User: The target is an RDAC family protein from Traorella.

Target sequence: MAEINFSHIFDINQLFKKKEIDYSIHLFGGCSSCGAYLICEGETVERKQLEAIMNDYFKEKWLKVHLSDDLSLSVESLLK

Starting antibody Fv, with heavy and light chains each numbered sequentially: VH: QVQLVQSGAEVKKPGSSVKVSCKASGYTFSLYPINWVRQAPGQGLEWMGEILDLFDAVYYNEKFKAKATITADKSTSTAYMELSSLRSEDTAVYYCARIDHPDSIGLGYWGQGTTVTVSS VL: DIQMTQSPSSLSASVGDRVTITCRASQDIGSLLNWYQQKPGKAPKLLIYYAGYLASGVPSRFSGSGSGTDFTFTISSLQPEDIATYFCQQIDSSPWTFGGGTKVEIK

This is the structural model for those sequences.
């Protein structure tokens, strides 16, 4: 199963801070069935732009994320 | 300011149940999980589970899945944990907690704890 | 479950001493380790996150280091207010597990 862990959370939040994007990424579930989601902390940004930024990071981890209207994330493995 | 306030101490008999509350304030309750952690007398800490009201979702440590039921009420910004079929081994302090901030990924806000004593 | 082996279980030291506490994880957890302080009758307080980052408002005499399986928590100069029990916690894999704690006392 493709999964996001707290190392990814830490890295994406640092990336958002660096790019002055007023969003934070969060993880729910203390185990392998965790869901990830965003909280908007300030000015809104287009979901496609947020998704692209996150996927530039995640592709090096062989993961791809999709950001839904409710700011929930789904993740898939790029590995077969 | 983020604050978590828990219900008061409980003395219970074996076989009964107890419901501990954790009222949150100072933030948007639905956006951050509430975690439950227990500490038996003179012992360490055990993570029991967490609830995220945003997705109406709860996630349990398997060890406690048959013992604990974690719920939330968004309208009162309150999380609950019910412990069933109480035994003396369930005597502990029960804490609710929330992450400090996204970058910290650690539990930075804690309730004051609720002591549950199970004795006959 | 990932077991966190914390040592020592207790120690006594003098004011001004350097105090070192260790945690070992039963498997590689990267840097996904937190340190907490707990004083008698109080809830735990987060001191260190992600192995080495100081939580907001935490004095600089506290520090953490390590990655993988071996982690160290240090108080550079023990103060009277540092009397407490210290716990590590891994957040790499569910269930999140804590070390058994280290009780720190003044001689």
């Amino acid at each position: 199963m493709a999964e996001i862990n707290f190392s990814h959370i830490f890295d994406i939040n640092q990336l958002f801070k660096k790019k002055e994007i007023d969003y934070s990424i969060h993880l729910f579930g203390g185990c392998s069935s965790c869901g990830a989601y965003l909280i908007c902390e300030g000015e809104t940004v287009e979901r496609k732009q947020l998704e692209a930024i996150m996927n530039d990071y995640f592709k090096e981890k062989w993961l791809k994320v999709h950001l839904s209207d409710d700011l929930s994330l789904s993740v898939e493995s790029l590995l077969k | 300011q983020v604050q978590l306030v828990q219900s008061g101490a409980e003395v219970k008999k074996p076989g009964s149940s107890v419901k501990v509350s954790c009222k949150a304030s100072g933030y948007t309750f639905s956006l951050y999980p509430i975690n439950w952690v227990r500490q038996a007398p003179g012992q360490g800490l055990e993570w029991m589970g967490e609830i995220l009201d945003l997705f109406d979702a709860v996630y349990y440590n398997e060890k406690f899945k048959a013992k604990a039921t974690i719920t939330a009420d968004k309208s009162t910004s309150t999380a609950y944990m019910e412990l069933s079929s109480l035994r003396s081994e369930d005597t502990a302090v029960y804490y609710c907690a929330r992450i400090d901030h996204p970058d910290s990924i650690g539990l930075g806000y804690w309730g004051q704890g609720t002591t549950v004593t199970v004795s006959s | 479950d990932i077991q966190m082996t914390q040592s020592p279980s207790s120690l006594s030291a003098s004011v001004g001493d350097r105090v070192t506490i260790t945690c070992r994880a039963s498997q590689d957890i990267g840097s996904l380790l937190n340190w907490y302080q707990q004083k008698p009758g109080k809830a735990p307080k987060l001191l260190i996150y992600y192995a080495g980052y100081l939580a907001s408002g935490v004095p600089s005499r506290f520090s953490g280091s390590g990655s993988g399986t071996d982690f160290t928590f240090t108080i550079s100069s023990l103060q009277p207010e540092d009397i407490a029990t210290y716990f590590c916690q891994q957040i790499d894999s569910s269930p999140w597990t804590f070390g058994g704690g280290t009780k720190v006392e003044i001689k």

Nothing here is measured in a lab; both the structures and the effects of mutations are computational predictions.

What happens with heavy V58->N/heavy D103->Y/light L32->K?

Advisor: Heavy V58 grazes target F28, heavy D103 in CDR-H3 forms a salt bridge with target K17, and light L32 lies against target F6. The mutant is predicted to be severely damaging and has no reliable pose. Losing the salt bridge or putting a charge beside a phenyl ring could each be responsible. The parent sequence stays.

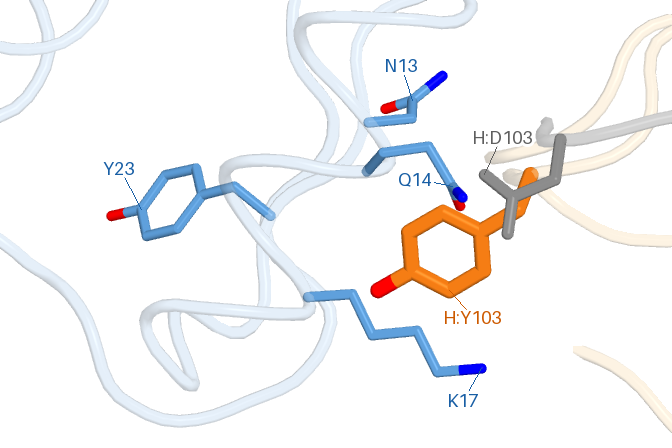
Heavy D103->Y near target N13, Q14, K17 and Y23, with the old side chain gray, the new one orange and the target blue. These views use one predicted model apiece and draw its polar contacts as dashes; the text follows the consensus of the predictions, so the two can differ.

User: What about heavy L31->F/L52->P/D103->S?

Advisor: Heavy L31 in CDR-H1 touches target I39 and hydrogen-bonds through its backbone to target Y37. Heavy L52 in CDR-H2 meets target F28 and Y37, and heavy D103 pairs with target K17. The combination is expected to reduce affinity sharply and is dropped. With no dependable pose the cause is unclear, though proline might distort CDR-H2.

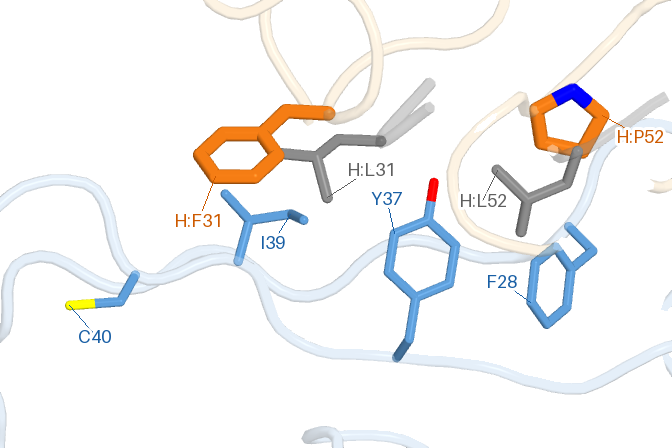
Heavy L31->F/L52->P with target F28, Y37, I39 and C40.

User: And light Y50->A alone?

Advisor: This CDR-L2 tyrosine rests on F10 in a target helix. The mutation is predicted to be deleterious, so tyrosine stays. Alanine makes no lasting contact, and light W96 loses target F6. New contacts from heavy F55 to target D70 and heavy D103 to target N13 apparently cannot replace the aromatic packing.

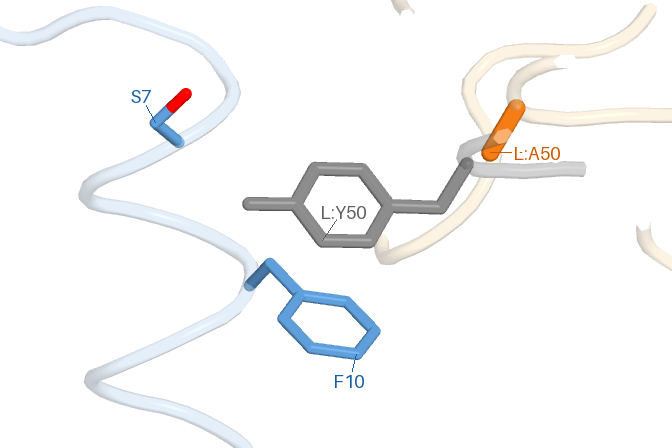
Light Y50->A with target S7 and F10.

User: How does heavy L52->I fare?

Advisor: The leucine touches both target F28 and Y37. Its isomer is predicted to be highly damaging, leaving no trustworthy pose, and is not kept. Isoleucine is similarly hydrophobic but branches closer to the backbone, which suggests that shape matters here.

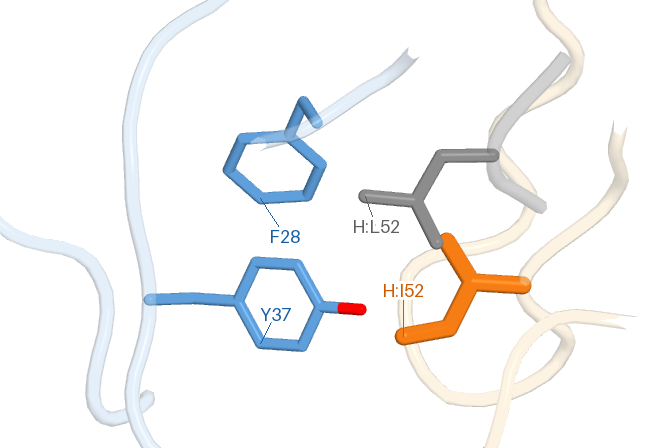
Heavy L52->I with target F28 and Y37.

User: What does heavy A57->L do?

Advisor: Heavy A57 in CDR-H2 contacts F28 on a target loop. Leucine is expected to enhance affinity and joins the parent sequence. It probably covers more of the same ring than a methyl group can. Elsewhere, light L32 and Y50 gain target S7, while light W96 loses target G30.

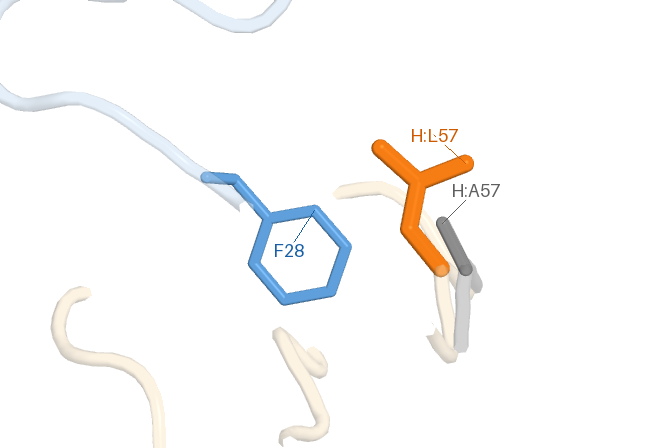
Heavy A57->L with target F28.

User: What about light Y50->S?

Advisor: In the current parent sequence, the tyrosine contacts target S7 and F10. Serine is predicted to be strongly deleterious and is discarded. It holds no stable contact, and heavy Y59 loses target G30. Like alanine, it seems too short to reach the helix.

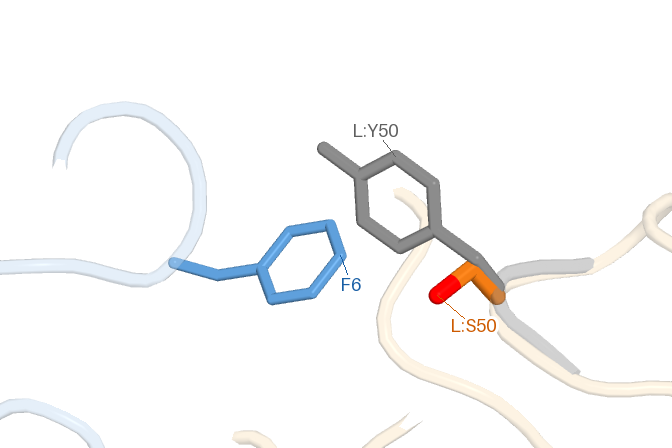
Light Y50->S with target F6, the old binder overlaid on the new pose.

User: How about heavy I99->M/heavy I105->L/light S94->T?

Advisor: In CDR-H3, heavy I99 brushes target H26 and heavy I105 contacts target F6. Light S94 in CDR-L3 skims target G30. The mutant is predicted to be advantageous, and all three mutations carry forward. Heavy M99 reaches target F6, heavy L105 spans target F6 and F10, and light T94 stays at the fringe of target G29 and G30. Heavy Y59 trades target G30 for C34. Fuller enclosure of the helix's phenylalanines is a plausible reason, though no single mutation can be credited.

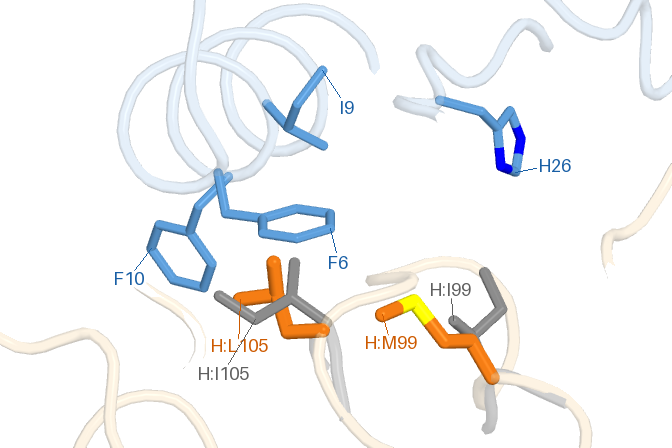
Heavy I105->L/I99->M with target F6, I9, F10 and H26.

User: What is the effect of heavy L52->N?

Advisor: The leucine still lies against target F28 and Y37. Asparagine is expected to reduce affinity greatly, so it is left out. It hydrogen-bonds to target Y37, but heavy L31 loses its own bond there, and heavy P33 and E50 lose target F28. Although heavy F55 picks up that ring, a polar amide seems a poor substitute for leucine's nonpolar fit.

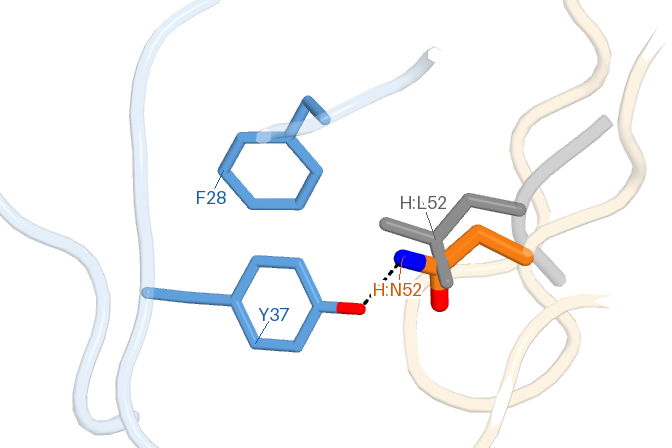
Heavy L52->N with target F28 and Y37.

User: And light W96->Y?

Advisor: This CDR-L3 tryptophan contacts target F6 and, in the present model, G30. Tyrosine is predicted to be neutral, and the parent sequence is unchanged. It keeps target F6 but not G30, while light L32 gains target N5. A smaller aromatic ring appears sufficient here.

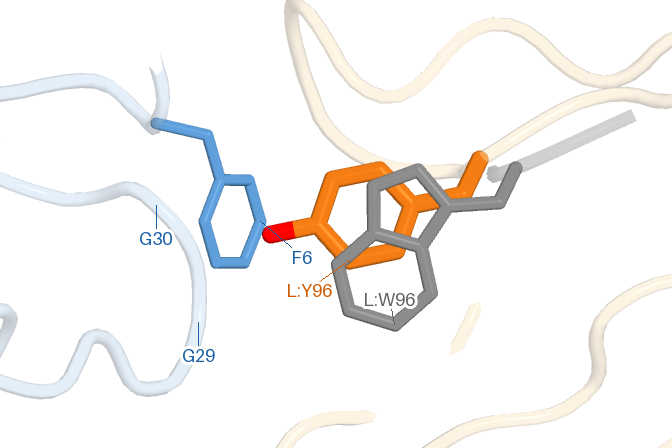
Light W96->Y with target F6, G29 and G30.

User: What about heavy I51->V?

Advisor: Heavy I51 in CDR-H2 has only a glancing contact with target F28. The mutation is predicted to be tolerated, with no clear gain, so isoleucine remains. Valine is just as peripheral, which probably explains why losing a carbon matters little.

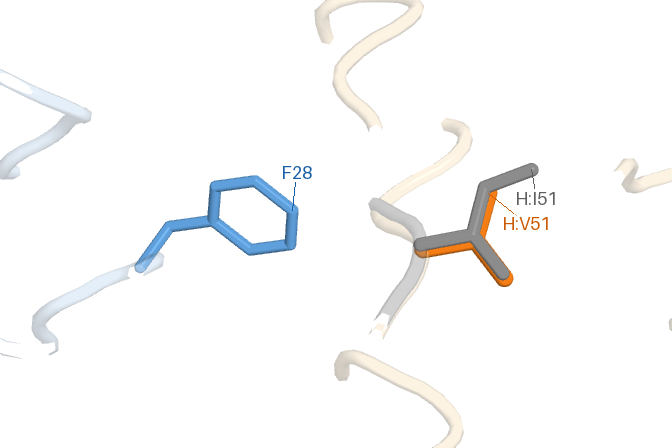
Heavy I51->V with target F28.

User: How does heavy E50->L turn out?

Advisor: This CDR-H2 glutamate lies along target F28 and hydrogen-bonds to the backbone of target G29. Leucine is predicted to be very damaging and is not adopted. It touches target G29 but cannot make the bond, and both it and heavy P33 lose target F28. The loop's backbone likely needs a polar partner.

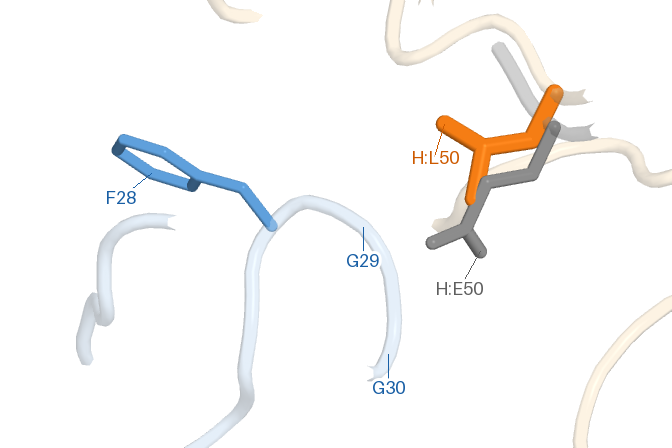
Heavy E50->L with target F28, G29 and G30.

User: What happens with heavy L31->I/heavy V58->W/light Y53->D?

Advisor: Heavy L31 engages target Y37 and I39, heavy V58 grazes target F28, and light Y53 in CDR-L2 leans on target F10. Together the mutations are expected to reduce affinity substantially, and none is kept. The two heavy positions retain their contacts, but light D53 hardly reaches target F10. Heavy Y32 also loses target I39, and heavy Y59 loses target G29. Swapping a ring for a charge beside target F10 is a likely, though unisolated, cause.

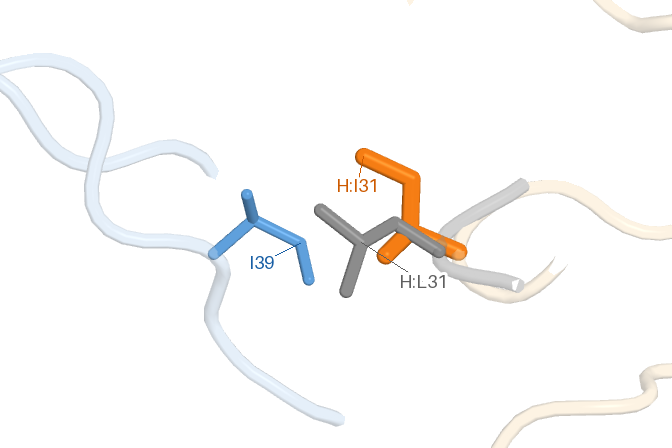
Heavy L31->I with target I39.

User: And heavy D103->L/light Y50->N/light I91->V?

Advisor: Heavy D103 bridges to target K17, light Y50 contacts target F10, and light I91 in CDR-L3 contacts target F6. This mutant is predicted to be strongly deleterious, so the parent sequence stands. Heavy L103 touches target N13 and Q14 in place of the salt bridge. Light N50 keeps target F10, but light V91 only skims target F6. Heavy M99 loses target F6 and heavy L105 loses target F10, so looser helix packing may contribute.

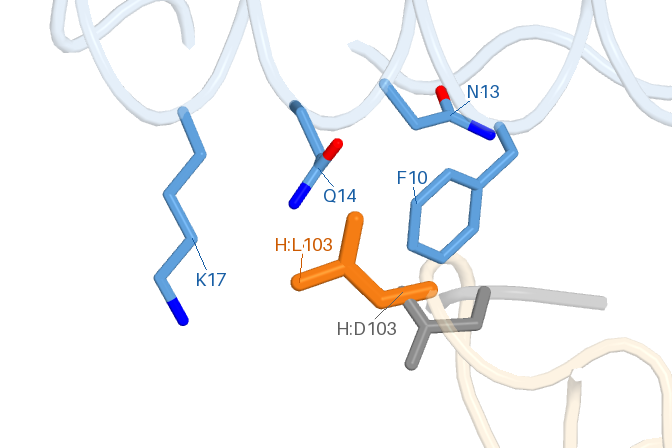
Heavy D103->L with target F10, N13, Q14 and K17.

User: What about heavy L31->P/L52->F/V58->S?

Advisor: Heavy L31 meets target Y37 and I39, heavy L52 meets target F28 and Y37, and heavy V58 brushes target F28. The set is predicted to be severely damaging and is dropped. Heavy P31 preserves its contacts, heavy S58 has none that persist, and heavy F52 spreads over target L27, F28, G29 and Y37. Meanwhile heavy P33 and E50 lose target F28, and the latter's bond to target G29 disappears. The bulky ring may displace its neighbors, although it is not tested alone.

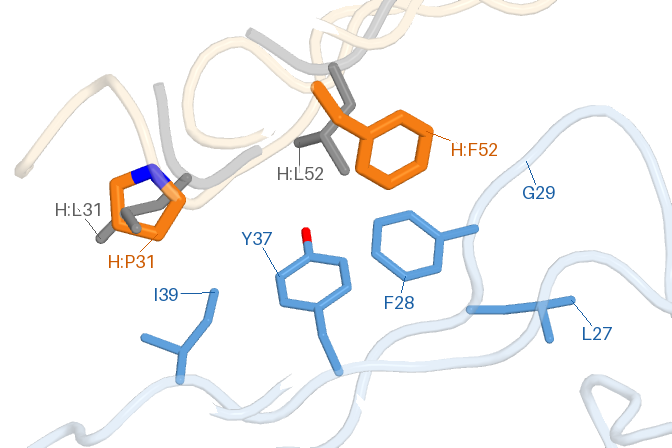
Heavy L52->F/L31->P with target L27, F28, G29, Y37 and I39.

User: How does heavy V58->T/heavy L105->F/light L32->A do?

Advisor: Heavy V58 sits at the edge of target F28, heavy L105 covers target F6 and F10, and light L32 in CDR-L1 contacts target F6. A large reduction in affinity is expected, so these are not carried forward. Heavy T58 remains marginal and heavy F105 adds target I9, but light A32 falls out of contact. Uncovering target F6 or crowding the helix could each explain the result.

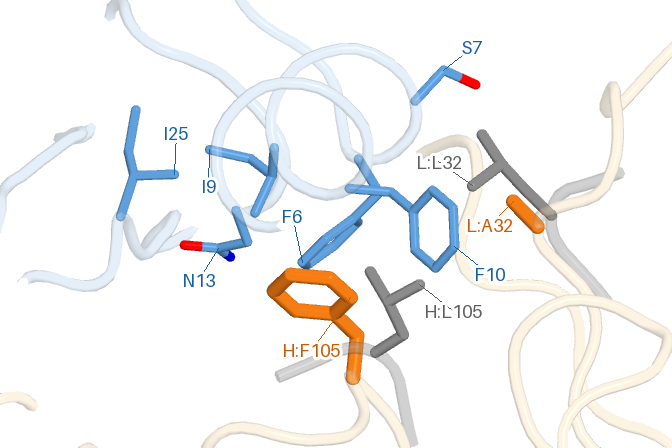
Heavy L105->F/light L32->A with target F6, S7, I9, F10, N13 and I25.

User: What does heavy H101->L do?

Advisor: This CDR-H3 histidine touches and hydrogen-bonds to target E41. The mutation is predicted to be beneficial and enters the parent sequence. Leucine contacts target I9 instead, and heavy P102 gains target N13. Nonpolar contact with the helix is probably worth more than a hydrogen bond that water can also supply.

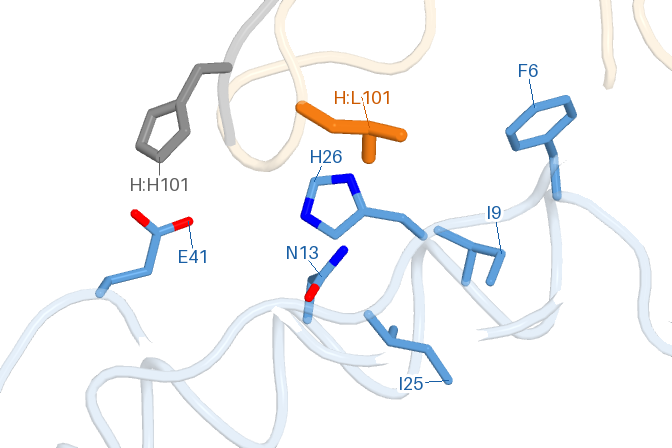
Heavy H101->L with target F6, I9, N13, I25, H26 and E41.

User: Which design is best overall?

Advisor: It carries heavy A57->L/I99->M/H101->L/I105->L and light S94->T. Its modelled interface is confident, and it is expected to enhance affinity greatly over the start.

Final sequence: VH: QVQLVQSGAEVKKPGSSVKVSCKASGYTFSLYPINWVRQAPGQGLEWMGEILDLFDLVYYNEKFKAKATITADKSTSTAYMELSSLRSEDTAVYYCARMDLPDSLGLGYWGQGTTVTVSS VL: DIQMTQSPSSLSASVGDRVTITCRASQDIGSLLNWYQQKPGKAPKLLIYYAGYLASGVPSRFSGSGSGTDFTFTISSLQPEDIATYFCQQIDSTPWTFGGGTKVEIK

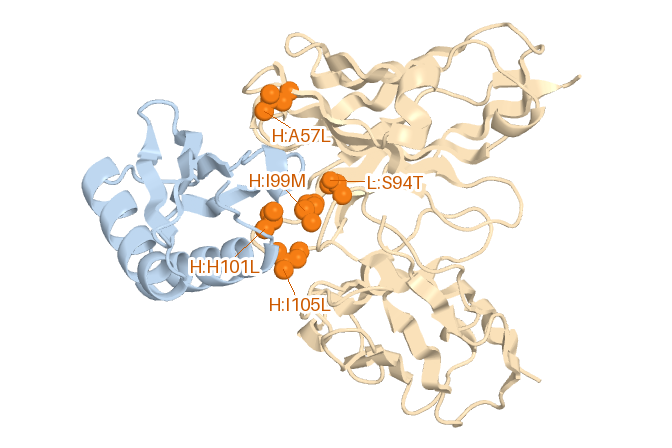
The whole final complex, with the target pale blue, the binder pale orange and side chains that differ from the start as orange spheres.

User: What does this target want from a binder?

Advisor: The predictions favor nonpolar cover on two patches. One is the target helix bearing F6, I9 and F10. It suits aliphatic side chains at heavy M99, L101 and L105 and light L32 and I91, together with rings at light Y50, Y53 and W96, where tyrosine can replace the tryptophan.

The other centers on target F28 and Y37. Here the predictions favor leucine at heavy positions 52 and 57, surrounded by heavy P33, L54, F55 and Y59. Heavy E50 supplies a hydrogen bond to the target G29 backbone, and the heavy L31 backbone bonds to target Y37.

The predictions argue against shrinking light Y50, making heavy E50 hydrophobic, or replacing heavy L52, even with isoleucine. Charges beside target F6 or F10 and removal of heavy D103 are also suspect, but appear only in combined mutants. Extra contacts are not enough in themselves, since a larger side chain can coincide with the loss of its neighbors' interactions.